# A nanobody against a Dietzia nuclear transport factor 2 family protein

Target sequence: MTEGSMSVTGLEHCGNSPRMAITAQILLAWAQGDDSTLASWLADDVSHTLVGSSSDTPCHGTAATLRSFRAPGPMTRLVVHGLLSHGKEAACDGTATLEDGTVVDFAHHATFTSAGKKAKVREIRTYQYRRT

Starting nanobody, numbered sequentially along the chain: QVQLVESGGGLAKPGGSLRLSCVATGTVRFILAVGWYRQAPGKDRELVAEILLVGLIKYADSVKGRFTISRDDAKNAVYLQMSDLKSEDTAVYYCNIQGLTPRDSPYILHTYWGQGTRVTVSS

Modelled complex:
């Protein structure tokens, strides 16, 4: 049995770096609204900033972060233009197409609690632009 | 195309044990998560256990300490060792895989489910 699908490009080379693979899993969970997977990777004191919102005020804690760190709507296509990691930091950018035809450009920058393979996310900064 | 086949269900007494197996056929290019869900009659399907990337494992609170999930990549298999079974564990258990399939470019993100294996725990 197969649920509805989202097409994905740009993740072909993330499998050899644990940080890049984890970042890809987090991005896919963001795109699908998969709160359970996101919660598994978020530190209890995580923060999220949606840069360019009216206040740039970070949301603090897992629950608040799950409410703010989410795709702007149901998604049919995700194109990842870049995904990079170094130390306890990772970033990705790309373009999403929503079910209603809206196109959104995004970038996420994440800082993890450490450089360890199972480290949780401490902070995410998101840049997001809805094309007109 | 990916097919998941569960086995190992059956009848158990309270306090007993069962071992569920799930074997995948077909190709999944990048496996993101593998796990077990269950559904009791009249209830929603719920997560039982899941293995995420780099071996991060999540259990439902109701089974923590009693169930153990594992995988064998060489056999394309996922297992659920169930111990100290309770009547509340009675359900149909479903194997689940989330991953990217090689299809043409672009790749497709899918969630795959098995047909389920019934577990009944009764005194």
């Amino acid at each position: 049995m197969t649920e509805g699908s989202m097409s994905v490009t740009g993740l072909e080379h993330c499998g050899n770096s644990p940080r890049m693979a984890i970042t890809a899993q987090i991005l896919l969970a963001w795109a699908q609204g998969d709160d359970s997977t996101l919660a598994s990777w978020l530190a209890d004191d995580v923060s999220h900033t949606l840069v360019g919102s009216s206040s740039d005020t970070p949301c603090h804690g897992t629950a608040a972060t799950l409410r703010s760190f989410r795709a702007p709507g149901p998604m049919t296509r995700l194109v990842v233009h870049g995904l990079l990691s170094h130390g306890k930091e990772a970033a990705c950018d790309g373009t999403a197409t929503l079910e209603d035809g809206t196109v959104v450009d995004f970038a996420h920058h994440a800082t993890f609690t450490s450089a360890g393979k199972k480290a949780k996310v401490r902070e995410i900064r998101t840049y997001q632009y809805r094309r007109t | 195309q990916v097919q998941l086949v569960e086995s190992g269900g059956g009848l158990a007494k309270p306090g007993g044990s069962l071992r569920l197996s799930c074997v995948a056929t077909g190709t999944v290019r990048f496996i993101l998560a593998v796990g077990w869900y269950r559904q009791a009659p009249g209830k929603d399907r719920e997560l039982v256990a899941e293995i995420l990337l780099v071996g991060l494992i999540k259990y439902a609170d109701s089974v923590k300490g009693r169930f153990t999930i594992s995988r064998d990549d060489a056999k394309n298999a996922v297992y659920l060792q169930m111990s100290d079974l309770k009547s509340e564990d009675t359900a149909v258990y479903y194997c689940n895989i989330q991953g990217l399939t090689p299809r043409d470019s672009p790749y497709i993100l899918h969630t795959y489910w098995g047909q389920g294996t019934r577990v009944t725990v009764s005194s």

All structures and binding effects described here are computed, and none is measured.

## The binder's CDR loops

With the starting nanobody as the reference, what do A33->G in CDR1, G55->L in CDR2 and L109->E in CDR3 do together?

Predicted binding is weaker, and the candidate has no reliable modelled placement. In the reference, A33 only grazes target Q25, and G55 grazes target K118. L109 forms a backbone hydrogen bond with target M6 and rests against L28 and Q32. A charge may suit that partly nonpolar site poorly, but any of the three mutations could be responsible.

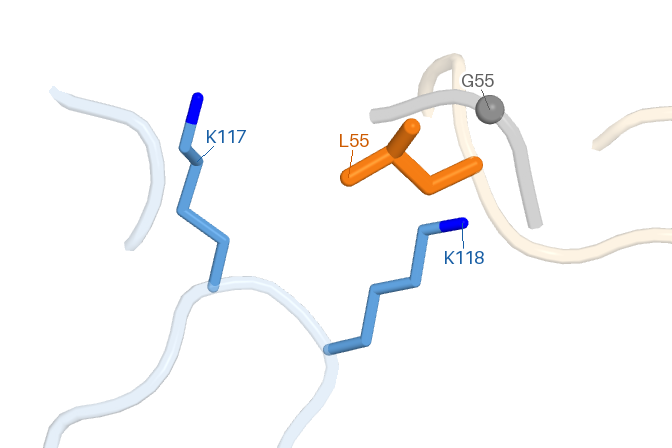
G55->L near target K117 and K118, overlaid on the earlier design's pose, with the old side chain gray, the new one orange and target residues blue. Each close-up shows one of several predicted models, with close polar atoms joined by dashes; the description keeps to bonds found in a majority of the models.

How does a candidate with L32->Y in CDR1 and Y107->N and Y112->W in CDR3 compare?

Predicted affinity is about the same, so the reference stays. Y32 keeps the leucine's backbone hydrogen bond to target Q25 and its contact with L28, adding packing against A24 and Q25. W112 hydrogen-bonds to target T2, which the tyrosine only brushed. However, N107 gives up the backbone bond to target V8 and lies against E12, and binder V54 and P106 lose some packing. Gains and losses may cancel.

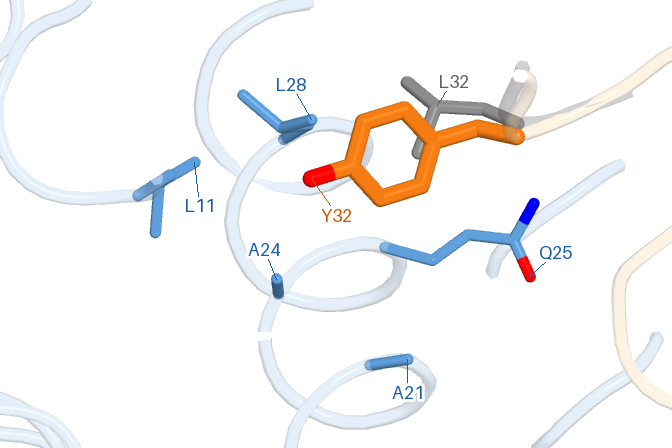
L32->Y among target L11, A21, A24, Q25 and L28.

Does R29->K in CDR1 make a difference?

Predicted binding is essentially unchanged, and the mutation is not kept. Both side chains are long and positive, and neither holds a lasting contact with the target.

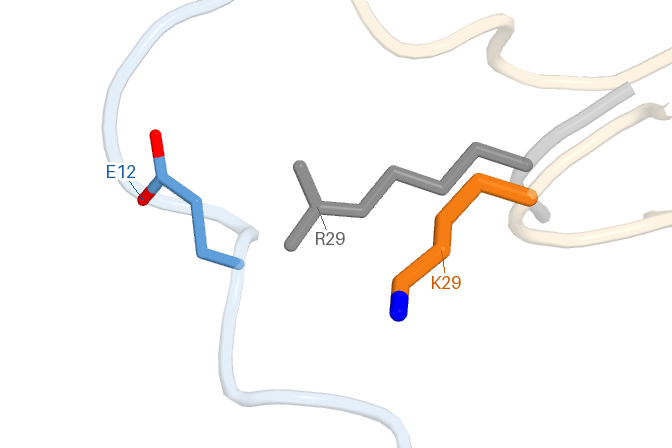
R29->K with target E12.

What follows from combining E50->I in CDR2 with I108->F and L109->G in CDR3?

The candidate has lower predicted affinity and no dependable docked structure. In the reference, E50 skims target T37 and I108 rests on target S7. Glycine removes the side chain that L109 sets against target L28 and Q32, a plausible cost, though the mutations cannot be separated.

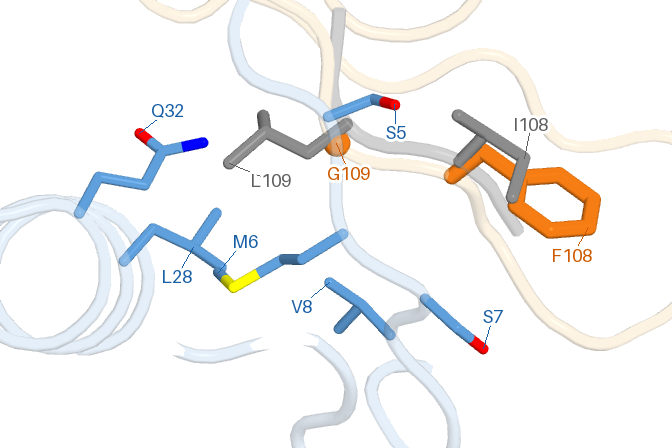
L109->G and I108->F beside target S5 to V8, L28 and Q32.

What about L52->I alone, in CDR2?

Predicted binding weakens, and the complex can no longer be modelled with confidence. L52 lies against Q25 on a target helix. Isoleucine is just as large and nonpolar but branches closer to the backbone, which suggests that shape matters here.

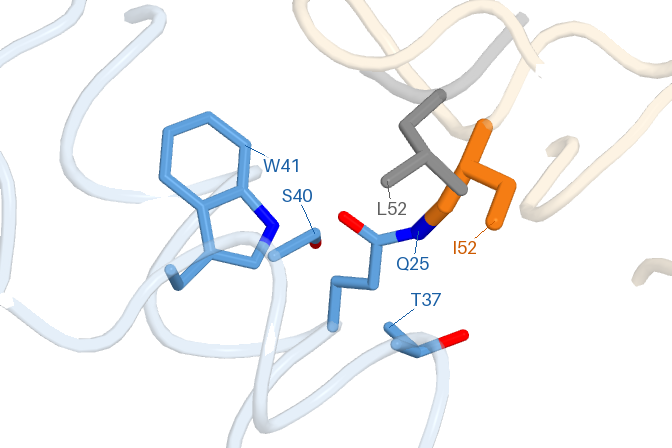
L52->I near target Q25, T37, S40 and W41.

## CDR3 and the target's N-terminal strand

How does Y107->L fare on its own?

It leaves predicted affinity about level, and the starting design remains the reference. Leucine makes the same backbone hydrogen bond to target V8 as tyrosine. That bond uses main-chain atoms, which probably explains why the ring is dispensable.

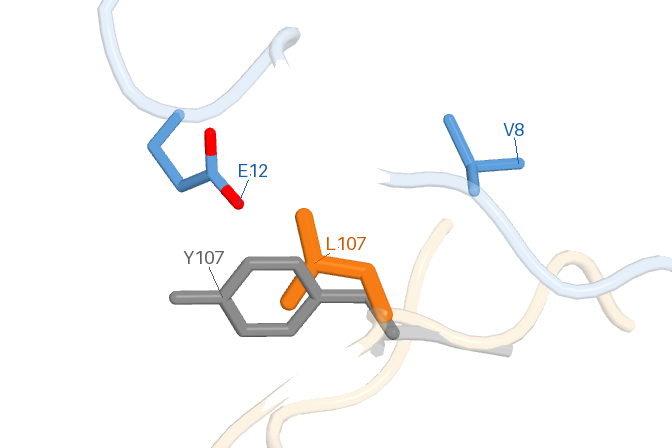
Y107->L beside target V8 and E12.

What is the effect of P106->S, one position earlier?

Predicted binding is much stronger, and this candidate becomes the reference. Proline packs against target S7 and T9, whereas serine only brushes S7, V8 and T9. Binder L109 gains packing on target M6, and V54 loses it on target P18, but both shifts also accompany Y107->L and hardly explain the gain. Removing the rigid proline ring may let CDR3 settle better along the strand.

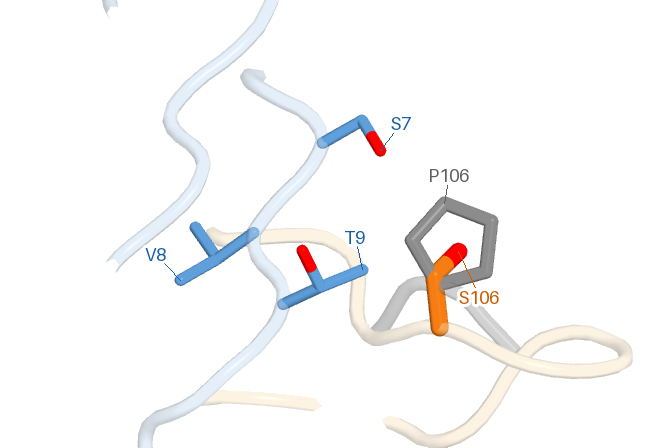
P106->S beside target S7, V8 and T9.

With S106 in place, what does P102->R do in the same loop?

Predicted affinity falls, so the mutation is dropped. Neither residue touches the target consistently, although binder L52 loses contact with target T37. This proline may help shape the loop, but the contacts give no clear explanation.

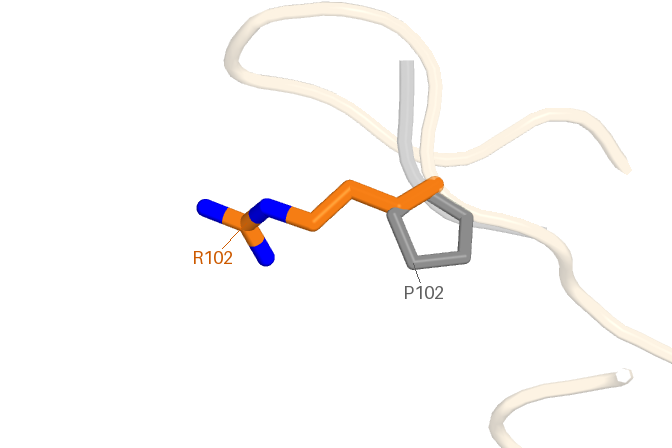
P102->R, with no target residue close enough to draw.

What happens when I31->V in CDR1 joins Y107->L and H110->E in CDR3?

Predicted binding strengthens, and all three mutations enter the reference. Position 31 has no steady target contact before or after, and L107 keeps the backbone bond to target V8. H110 rests on target S5, while glutamate only grazes T2 and S5. Elsewhere, binder F30 gains contact with target C14, and L52 loses T37. Y107->L alone makes little difference in the starting design, but no single mutation can be credited here.

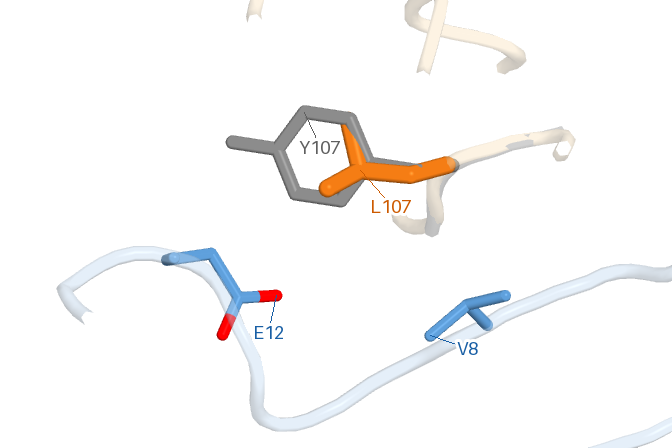
Y107->L next to target V8 and E12.

## CDR2 and CDR3 along the helices and strand

How do L52->N and L53->N in CDR2 fare alongside the reversal E110->H?

Predicted affinity is far lower, with no trustworthy placement on the target. In the reference, L52 rests on target Q25, while L53 packs against A21, I22 and Q25 and hydrogen-bonds to Q25 through its backbone. Polar asparagines probably suit this snug patch poorly. Replacing the lightly contacting E110 may also contribute.

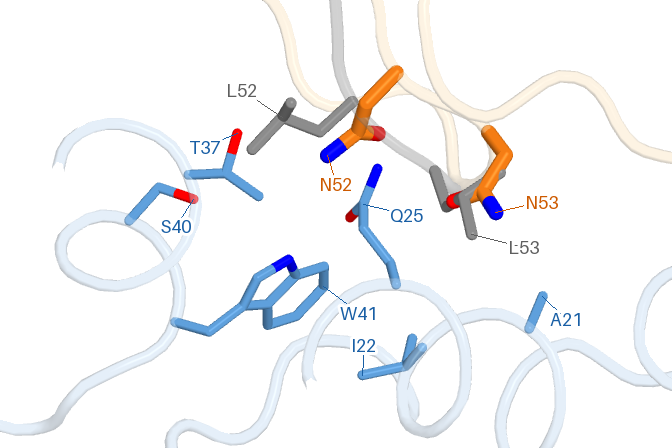
L53->N and L52->N among target A21, I22, Q25, T37, S40 and W41.

Does S106->D in CDR3 change the prediction?

Predicted binding stays about the same, and serine is retained. Where serine only skims the strand, aspartate forms a hydrogen bond to target S7 and a salt bridge with target R77. The cost of drawing charged groups out of water may offset these bonds. Either small polar residue appears acceptable here.

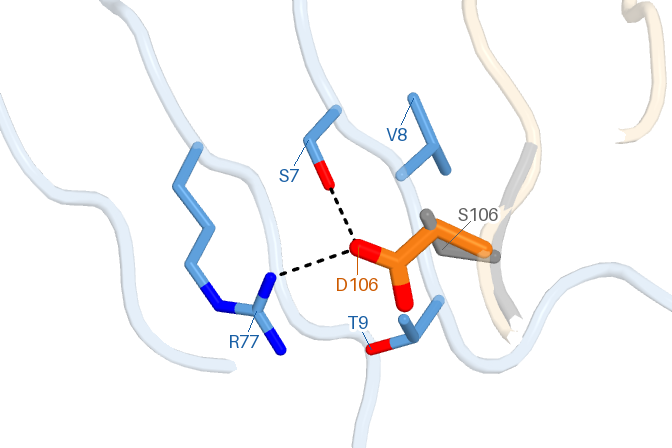
S106->D with target S7, V8, T9 and R77.

What comes of L52->D and L56->I in CDR2, together with I108->L in CDR3?

The candidate's predicted binding is much weaker, and its position on the target is uncertain. In the reference, L52 sits against target Q25, L56 against S40 and W41, and I108 against S7. Introducing aspartate is the biggest chemical change, but this candidate cannot show which mutation matters.

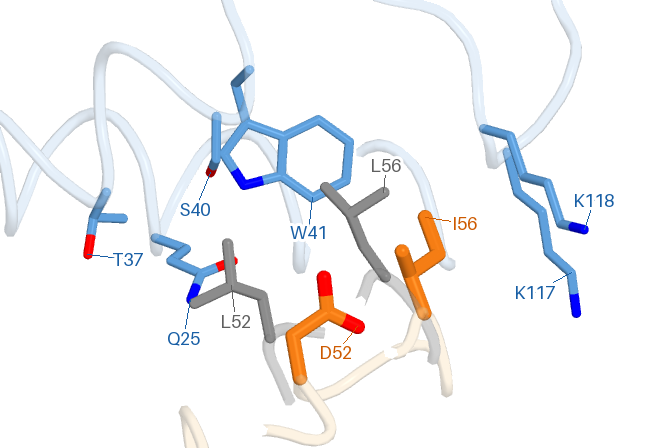
L56->I and L52->D near target Q25, T37, S40, W41, K117 and K118.

And L100->N by itself, in CDR3?

Predicted affinity drops sharply, and no convincing complex emerges. L100 packs against both V8 on the target's strand and L28 on its helix. Asparagine's amide is probably a poor partner for these hydrophobic side chains, which offer it no hydrogen bonds.

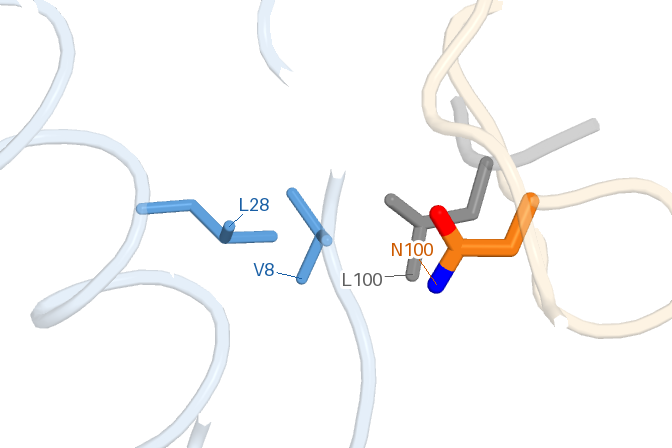
L100->N with target V8 and L28.

Where does I108->K leave the design?

There is little change in predicted affinity, so I108 stays. Isoleucine rests on target S7, and lysine on S5 instead. Binder T111 and W113 gain hydrogen bonds to target E3, and W113 gains one to M1, without a net benefit. This position beside polar serines seems not to require a hydrophobic residue.

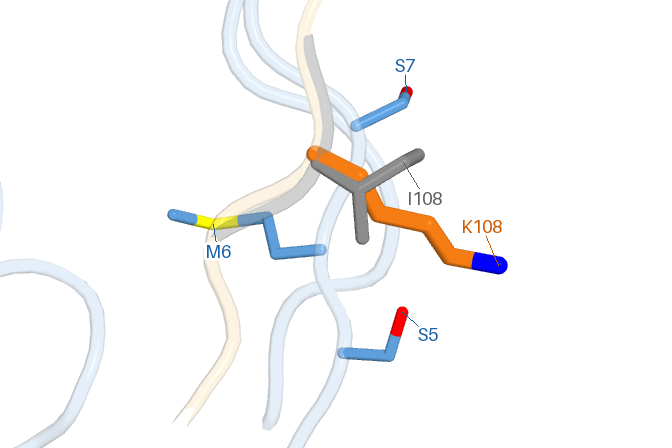
I108->K beside target S5, M6 and S7.

What does L52->D do without accompanying mutations?

Predicted binding is far weaker, again without a reliable docked structure. Aspartate puts a short, charged side chain where leucine meets target Q25. This mutation could account for the earlier triple candidate's result, leaving L56->I and I108->L unresolved. Together with L52->I, it suggests that the site favors leucine's shape as well as its nonpolar character.

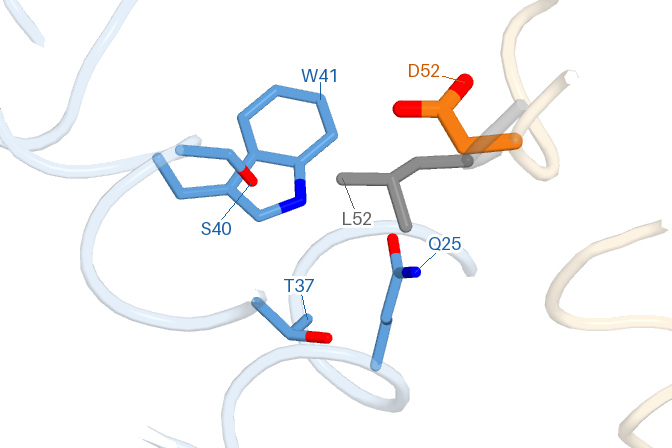
L52->D near target Q25, T37, S40 and W41.

## The CDR3 backbone and the CDR2 turn

What is the result of R103->P in CDR3?

Predicted affinity is much lower. Neither residue makes a persistent target contact, so contacts do not explain the loss. Proline restricts the backbone and may distort the loop that positions the binder's contacting residues.

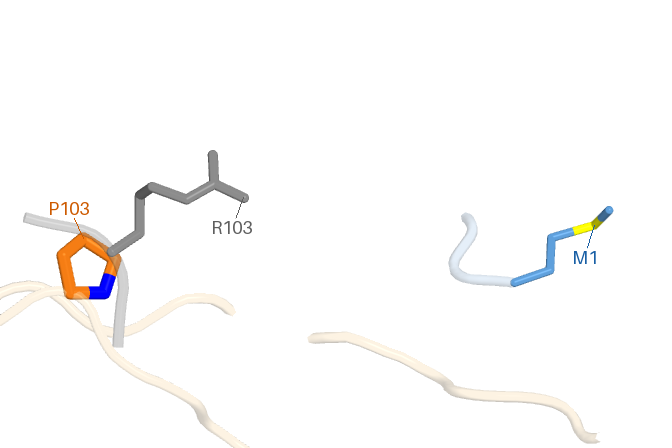
R103->P with target M1.

How does L109->P compare with the reference?

It makes predicted binding much weaker. Leucine hydrogen-bonds to the backbone of target M6 and packs against M6, L28 and Q32. Proline touches M6, V8 and Q32 but loses both L28 and the hydrogen bond, consistent with its lack of a backbone NH. Binder F30 and L52 also lose contact with target C14 and Q25, respectively. Like the candidates carrying glutamate or glycine here, this points to the value of leucine's fit.

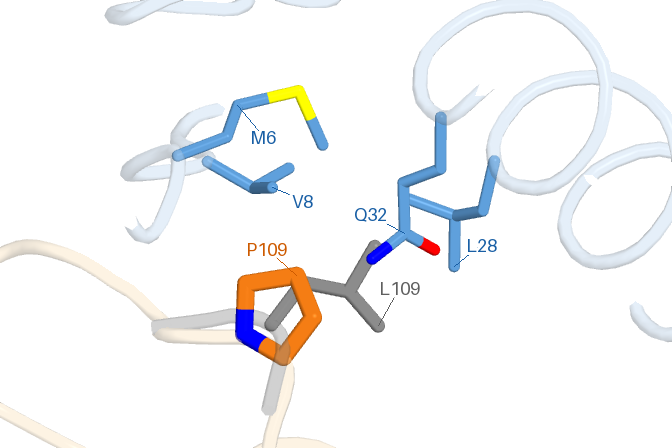
L109->P among target M6, V8, L28 and Q32.

What does L53->V do in CDR2?

Predicted affinity is far higher, and the candidate becomes the reference. Valine preserves leucine's packing on target A21, I22 and Q25 and the backbone hydrogen bond to Q25, while adding contact with W41. Binder V54 also gains W41, G55 forms a backbone hydrogen bond to target K118, and L100 reaches target L11. A smaller side chain that is still hydrophobic may let the loop seat more closely.

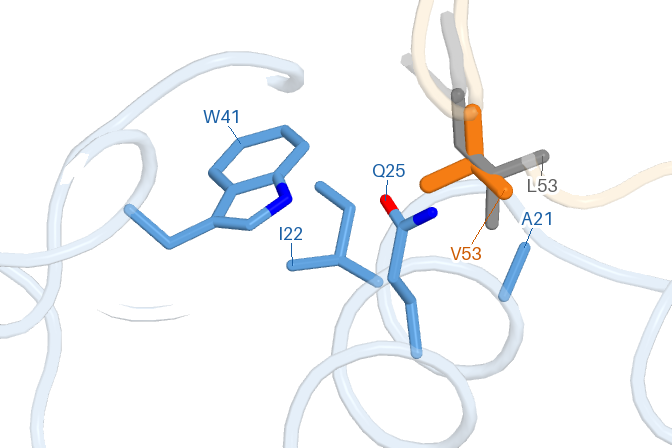
L53->V among target A21, I22, Q25 and W41.

## The whole interface

The best design carries I31->V, L53->V, P106->S, Y107->L and H110->E. Its predicted binding is much stronger than the starting nanobody's, and its interface is modelled with confidence.

Final sequence: QVQLVESGGGLAKPGGSLRLSCVATGTVRFVLAVGWYRQAPGKDRELVAEILVVGLIKYADSVKGRFTISRDDAKNAVYLQMSDLKSEDTAVYYCNIQGLTPRDSSLILETYWGQGTRVTVSS

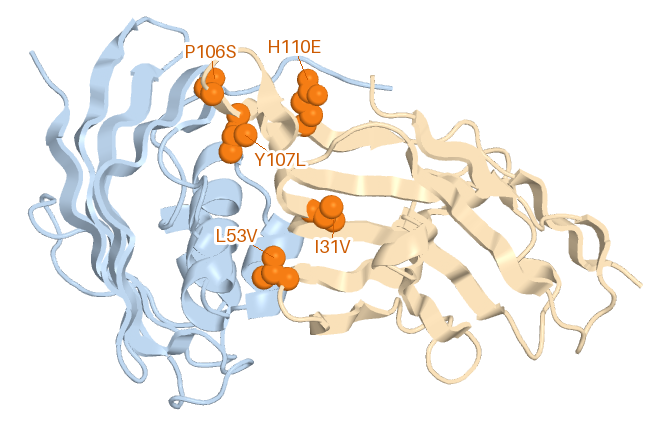
The final complex, with the target pale blue, the binder pale orange and side chains that differ from the start shown as orange spheres.

Against the target's helices, the predictions favor closely fitted hydrophobic side chains in CDR2: leucine at binder position 52 beside target Q25, and valine at 53 against A21, I22, Q25 and W41. Binder V54 and L56 extend this packing around target W41, while L32 and V53 hydrogen-bond to target Q25, G55 to K118 and K58 to S36.

In CDR3, the predictions favor leucine at 100 and 109, both against target L28, and backbone hydrogen bonds from 107 and 109 to target V8 and M6. Position 106 does best with a small polar residue, while 107 accepts tyrosine or leucine and 108 accepts isoleucine or lysine.

The predictions argue against isoleucine or aspartate at 52, asparagine at 100, arginine in place of P102, and proline at 103, 106 or 109. Overall, they favor nonpolar fit and a compatible CDR3 backbone over extra polar bonds at the edge of the interface.